The starting design was a 69-residue minibinder, modelled with its two helices lying against the Hflx-type G domain of the GTPase HflX from Gluconacetobacter diazotrophicus.

Target sequence: LRVALVGYTNAGKSSLMRALTGSQVLVEDKLFATLDTTVRILQPETRPRILVSDTVGFIKQLPHDLVASFRSTLAEALEASLLLFVVDASDPTYESQLEVTRGVLREIGADAVPSRLVLNKMDRLDPAARAALRDKHPDAIMLSAHAPGDVSALRDTLIAFFEAEM

Starting binder sequence: SRERRERIARRLEREKPEFERIFKERRRAIREAGGELSEEEKRARLAELAQQQENMKQLQLWAYRMLQA

Co-folded model of the target and the binder:
């Protein structure tokens, strides 16, 4: 069971990763030893474990013809995964960033992978701005990675997602 | 299962050198473009190609990460 955080570098993915996993790292000695493979474990630990990885940010200038030949391999690698699209909700360009990120995922064949939008840094917005975002993105997860209650609620959402089986 | 992940990993390993070969051929074609491209135009195209290759490598790395147990 795997969760991948996707989005631009400054969206707060690293802070959210730390909040969800602390310092718990899964060490794997396998065929994949050549990978830079820091994979963390959702805390408190579940049964079975939920693995959390930091992943692809925005990638421009993809060689589209080569990506097309790679799509089936990537789709197979992403099976049984959940993507969290993490954006800085206080950044006025977040929608443009999200659209680009979704476009890249669509192009590489990852658009069928289940996903949720995560509006991070909500603590930077006044109540009117927060209400507007809630109306615009009714299914989005709204949080501050520094608020333990918000992170706990995200954790519960992740657990419920995997228990429900897609 | 472990066998499925190992099969996908082997496919990724086979694809890596094939992509490297293709980028090598594309770089050669740009360098051998005679009077159609100035030296500045060749440099710009090679830089763009290098960025494309790096981005493809990052995509392959992501696929490996998603296979981690």
């Amino acid at each position: 069971l795997r969760v991948a955080l996707v989005g631009y570098t400054n969206a707060g993915k690293s802070s959210l990763m730390r909040a969800l996993t602390g310092s718990q790292v899964l060490v794997e000695d396998k065929l994949f030893a050549t990978l830079d493979t820091t994979v963390r474990i959702l805390q408190p630990e579940t049964r079975p474990r939920i693995l959390v990885s930091d992943t692809v940010g925005f990638i421009k200038q993809l060689p589209h013809d080569l990506v097309a030949s790679f799509r089936s391999t990537l789709a197979e690698a992403l099976e049984a995964s959940l993507l969290l699209f993490v954006v800085d909700a206080s950044d006025p360009t977040y929608e443009s960033q999200l659209e680009v990120t979704r476009g890249v995922l669509r192009e590489i064949g990852a658009d069928a992978v289940p996903s949720r939008l995560v509006l991070n840094k909500m603590d930077r917005l006044d109540p009117a701005a927060r209400a507007a975002l809630r109306d615009k993105h009714p299914d989005a997860i709204m949080l501050s990675a520094h608020a333990p209650g918000d992170v706990s609620a995200l954790r519960d959402t992740l657990i419920a997602f995997f228990e429900a089986e897609m | 299962s472990r066998e499925r992940r190992e099969r996908i990993a082997r496919r990724l390993e086979r694809e890596k050198p094939e992509f490297e070969r293709i980028f090598k051929e594309r770089r050669r074609a740009i360098r051998e473009a005679g009077g159609e491209l100035s030296e500045e135009e060749k440099r710009a195209r090679l830089a763009e190609l290098a960025q494309q290759q790096e981005n493809m490598k990052q995509l392959q790395l992501w696929a490996y990460r998603m296979l981690q147990a």

The binder's first helix laid L12, F19, I22 and F23 along target L66, F70 and T73, while its R4, R11 and R26 formed salt bridges with target E79, E76 and D65, respectively. The second helix set W62 among target L74, L78, L83, L105 and I108, and ended in a short tail beside target R2. All structures and effects on binding described here came from computation, not experiment. Each round was compared with the best design up to that point, called the reference.

In round 1, I8L+E15H+W62L+A69Q was expected to lower affinity and was discarded. The variant could not be placed reliably, so its contacts were unknown. Leucine may have underfilled the hydrophobic pocket occupied by binder W62, but the accompanying swaps could also have contributed.

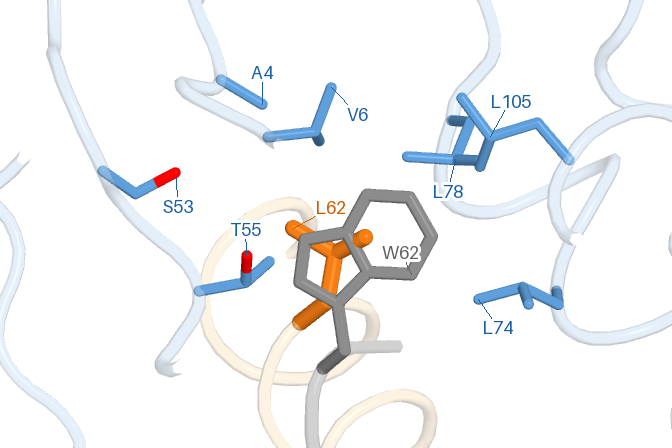
W62L near target A4, T55, L74, L78 and L105, with the old side chain gray, the new one orange and target residues blue. In every panel, a dashed line is a polar contact in that particular model; the text goes by what most predictions agree on, which may be fewer bonds.

In round 2, incorporating E15H+R65K+Q68V was predicted to boost affinity, and this variant became the reference. Binder K65 lay against target T37 and V39, whereas arginine had only grazed the surface. Binder V68 traded glutamine's contacts with target R2 and V39 for L26 and F32, nonpolar partners suited to valine. Binder H15 retained glutamate's contacts with target F70 and T73. Better packing near the tail was a plausible cause, although no swap was isolated.

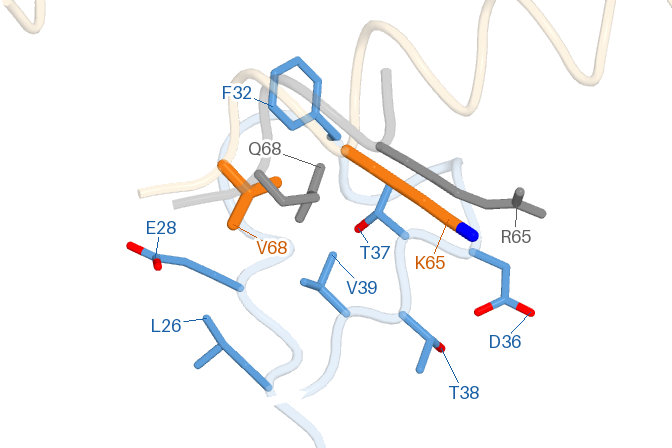
R65K and Q68V near target L26, F32, T37 and V39.

Round 3, E3A+E13K+A69P, was expected to leave the complex about as stable, and the reference stood. Binder positions 3 and 13 made no lasting contact before or after, and P69, like alanine, only brushed the target, consistent with the small effect.

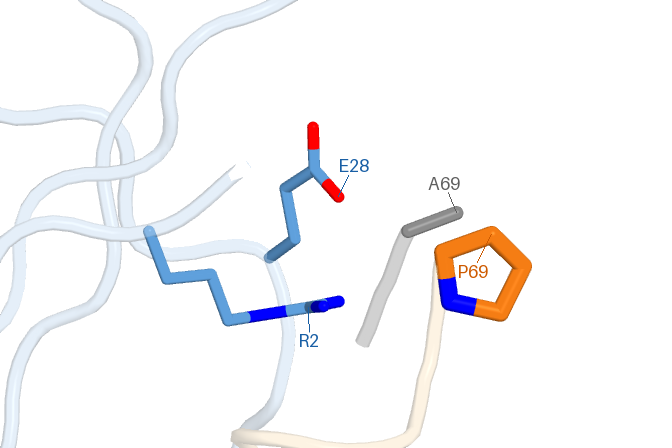
A69P beside target R2 and E28.

In round 4, the computed outcome of I22F+V68L+A69Y was a loss, and the swaps were dropped. Binder F22 added target P63, and the larger Y69 hydrogen-bonded to target R2 and D29. However, binder position 68 lost target L26, and binder Q60 and W62 lost target F70 and A4, respectively. The added bulk may have displaced existing packing.

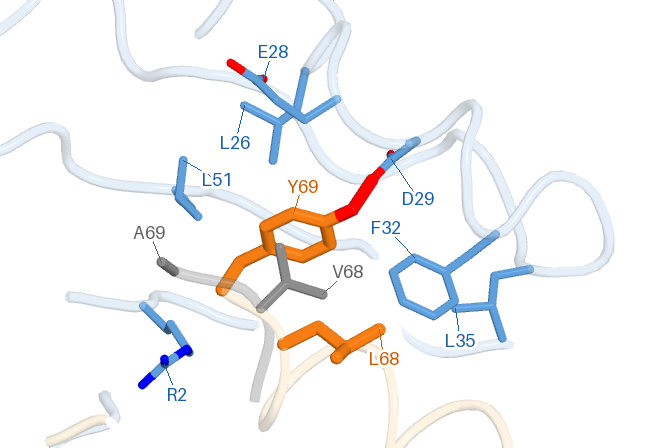
A69Y and V68L among target R2, L26, D29, F32 and L51.

With H15Q+L61Q+V68I in round 5, the binder was predicted to bind less avidly, so the reference stayed. Binder Q61 reached target L35, but binder Q15 lacked histidine's hydrogen bond to target T73, and binder I68 lost valine's packing against target L26 and F32. The salt bridge from binder R4 to target E79 also disappeared. Any of these losses could have mattered.

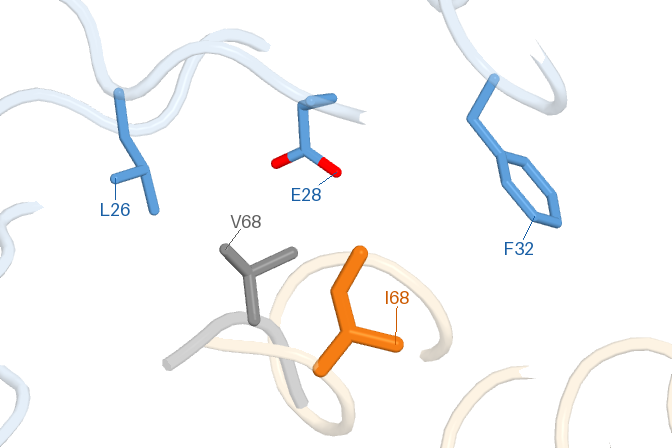
V68I near target L26, E28 and F32.

The E3A+E48L variant of round 6 looked neither better nor worse in the model and was not kept. Binder A3 stayed clear of the target, and L48 merely skimmed target Q61. New salt bridges to target E28 and D29 may have been offset by lost packing on target F32.

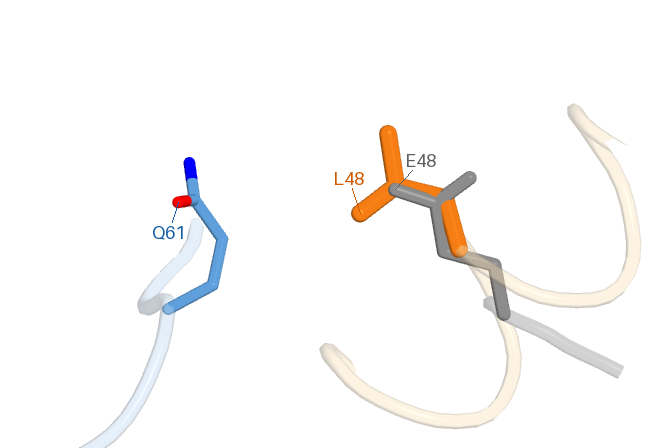
E48L beside target Q61.

In round 7, N55D+W62F+A69P was predicted, with some doubt, to lower affinity and was set aside. Binder D55 added a hydrogen bond to the backbone of target Q61. Binder F62 remained in the pocket but no longer reached target A4 or L83, suggesting that the smaller ring filled it less well.

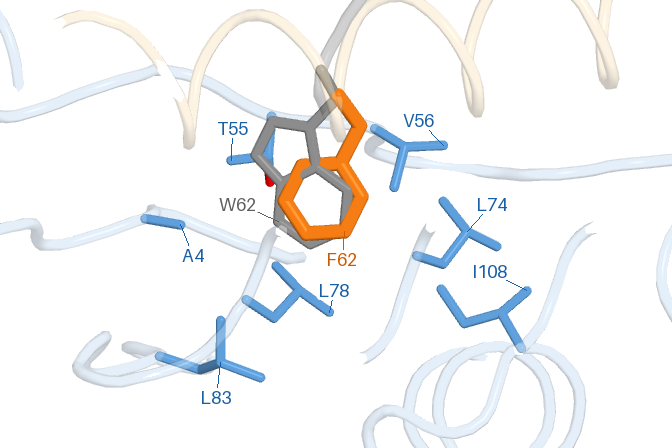
W62F among target A4, T55, V56, L78, L83 and I108.

Incorporating A9L+P17V+E36A+A69P in round 8 was expected to raise affinity, and all four swaps entered the reference. The contacts did not explain the gain: binder L9 lost alanine's contact with target F32, V17 and A36 made no lasting contact, and P69 stayed peripheral. Removing a proline from the binder's first helix may have steadied it, but this was not tested alone.

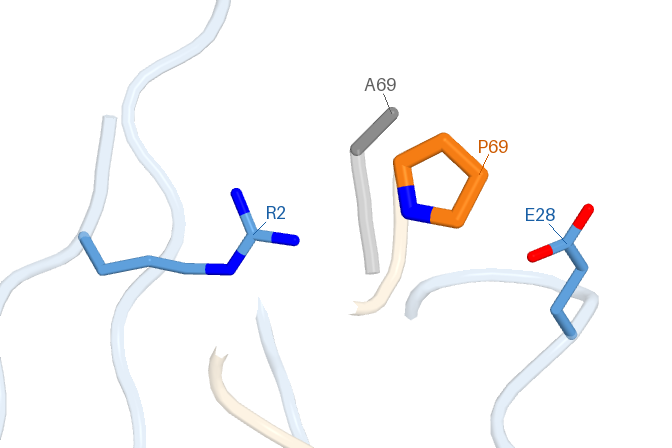
A69P near target R2 and E28.

Round 9, N55D+K65Q+P69Q, was expected to weaken the complex and was rejected. Binder D55 again reached the backbone of target Q61, binder Q65 hydrogen-bonded to target T37, T38 and T55, and binder Q69 made only glancing contact. Meanwhile, binder R7 lost its salt bridge to target E76, and A63 left target F70. The new hydrogen bonds, which must compete with water, perhaps failed to compensate.

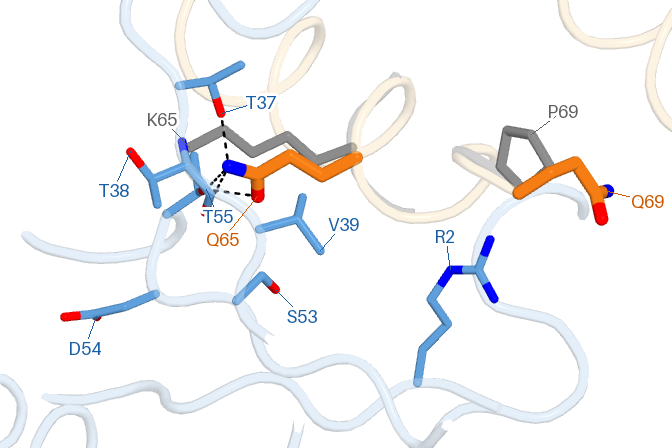
K65Q and P69Q near target R2, T37, T38, V39 and T55.

In round 10, the predicted outcome of F23L+M56I+Y64I was a large loss, and the reference was retained. No dependable pose emerged. Previously, binder F23 had touched target L66, binder M56 had spanned target P63, L66, V67 and F70, and binder Y64 had rested on target F32. Replacing aromatic rings and a flexible methionine with shorter, branched side chains probably disrupted this packing, though individual effects could not be separated.

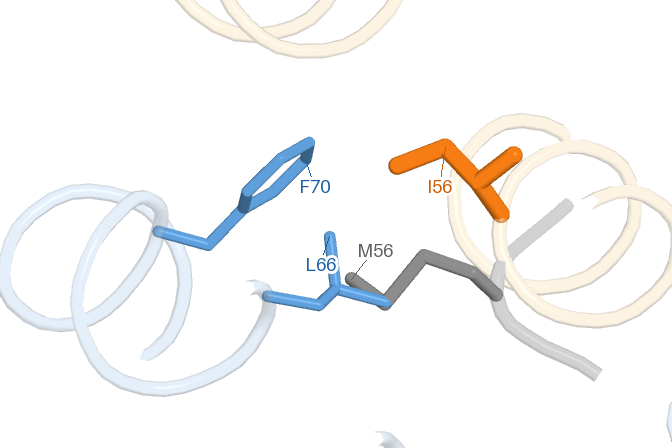
M56I near target L66 and F70, with the old binder laid onto the new pose.

With E32D+E48L in round 11, the binder was expected to bind much as before, and neither swap was adopted. Binder position 32 remained out of contact. Binder L48 settled against target Q61, but the loss of other contacts, including a salt bridge to target E76, may have cancelled any benefit.

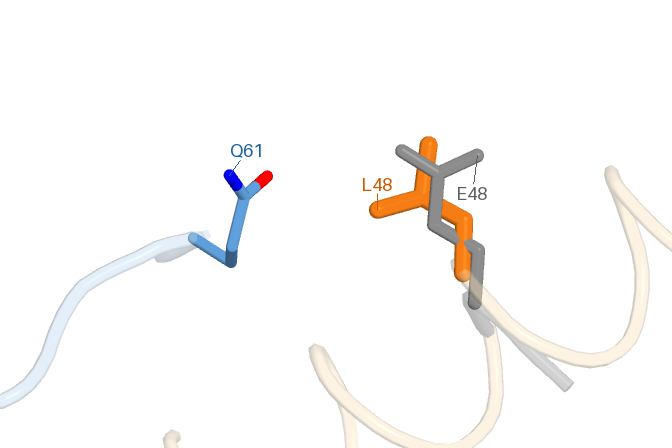
E48L next to target Q61.

The L61M+K65Q variant of round 12 looked equivalent to the reference in predicted binding and did not replace it. Binder M61 preserved leucine's nonpolar contact with target L35, while binder Q65 kept target V39 and hydrogen-bonded to T38. Both seemed to be workable substitutes.

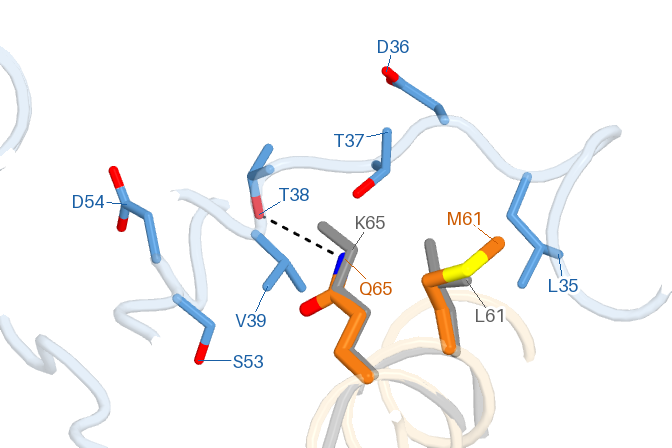
K65Q and L61M near target L35, T37, T38 and V39.

In round 13, E32D+K65Q was expected to leave affinity intact, and the reference again stood. Binder D32 had no steady partner, and Q65 still rested on target V39. Together with round 12, this suggested that K65Q alone was unlikely to explain the loss in round 9.

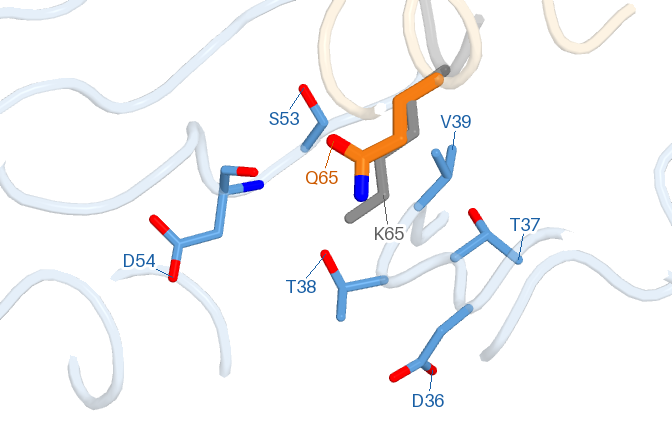
K65Q beside target T37, T38 and V39.

Incorporating E13K+E48L in round 14 was predicted to boost affinity, and the pair was carried forward. Binder K13 now lay against target L31, presumably through lysine's long hydrocarbon stem, and binder L48 against target Q61. Nearby, binder K16 gained target L31 and F32. Each swap had appeared in neutral rounds, so the benefit may have depended on their pairing or on the surrounding sequence.

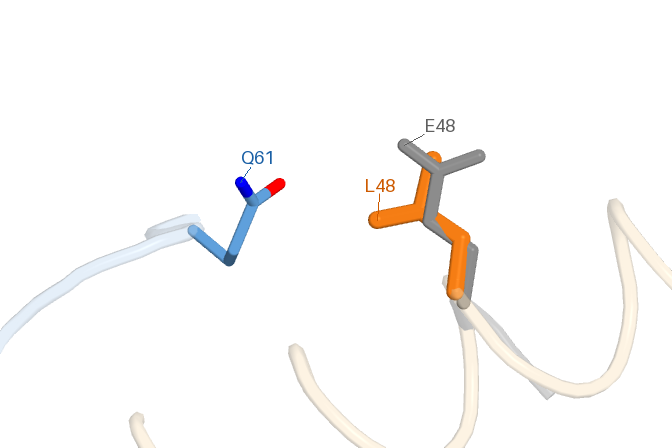
E48L alongside target Q61.

Round 15, H15D+W62F, was expected to weaken the complex and was not retained. Binder D15 scarcely reached target F70 and T73 and lost the hydrogen bond to the latter, while binder F62 gave up target L83, L105 and I108. Both smaller side chains appeared to fit less fully, and either could have caused the decline.

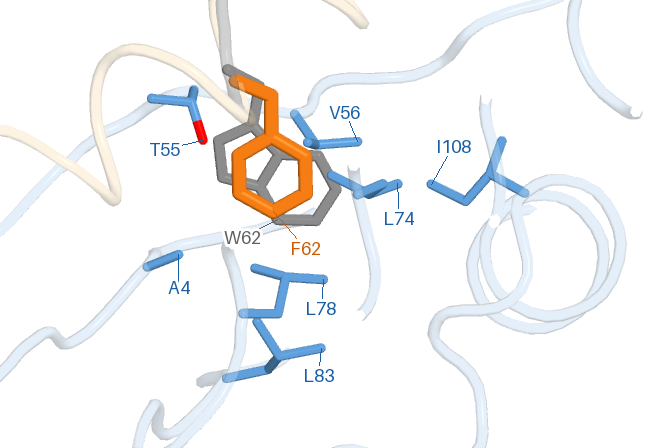
W62F among target A4, T55, L74, L78, L83 and I108.

The best design was therefore that of round 14, carrying A9L+E13K+E15H+P17V+E36A+E48L+R65K+Q68V+A69P. It was predicted to bind far better than the start, with moderate confidence in its modelled interface.

Final binder sequence: SRERRERILRRLKRHKVEFERIFKERRRAIREAGGALSEEEKRARLALLAQQQENMKQLQLWAYKMLVP

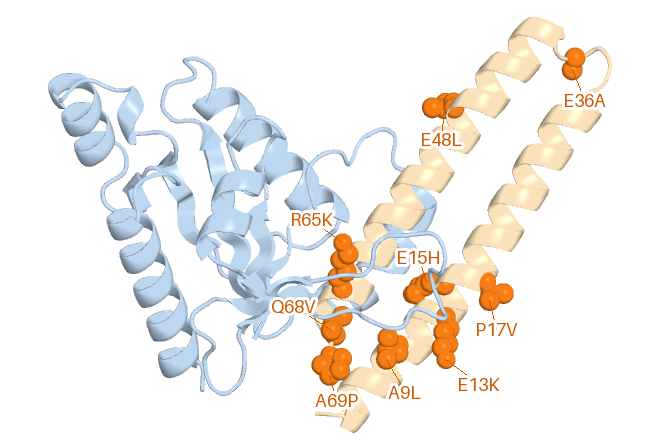
The final complex, with the target pale blue, the binder pale orange and side chains that differ from the start as orange spheres.

Overall, the predictions favored a binder that covered two hydrophobic regions of the target. The pocket lined by target A4, L74, L78, L83, L105 and I108 appeared to need a large aromatic residue at binder position 62: every variant with leucine or phenylalanine in place of tryptophan fared worse or probably worse, although each carried other swaps. The surface around target L66, F70 and T73 was covered by nonpolar binder L12, F19, I22, F23, M56 and L59, with H15 supplying both packing and a hydrogen bond. At its edges, binder R4, R11 and R26 paired with acidic target residues.

Along target V27 to V39, the favored design placed lysines at binder positions 13, 16 and 65, an aromatic Y64 and a compact V68, with glutamine tolerated at 65. It also set binder L48 against target Q61. The predictions argued against combinations that put glutamine or aspartate at binder position 15, enlarged V68, or replaced F23, M56 and Y64 together with branched aliphatic residues. Extra hydrogen bonds did not by themselves ensure better predicted binding.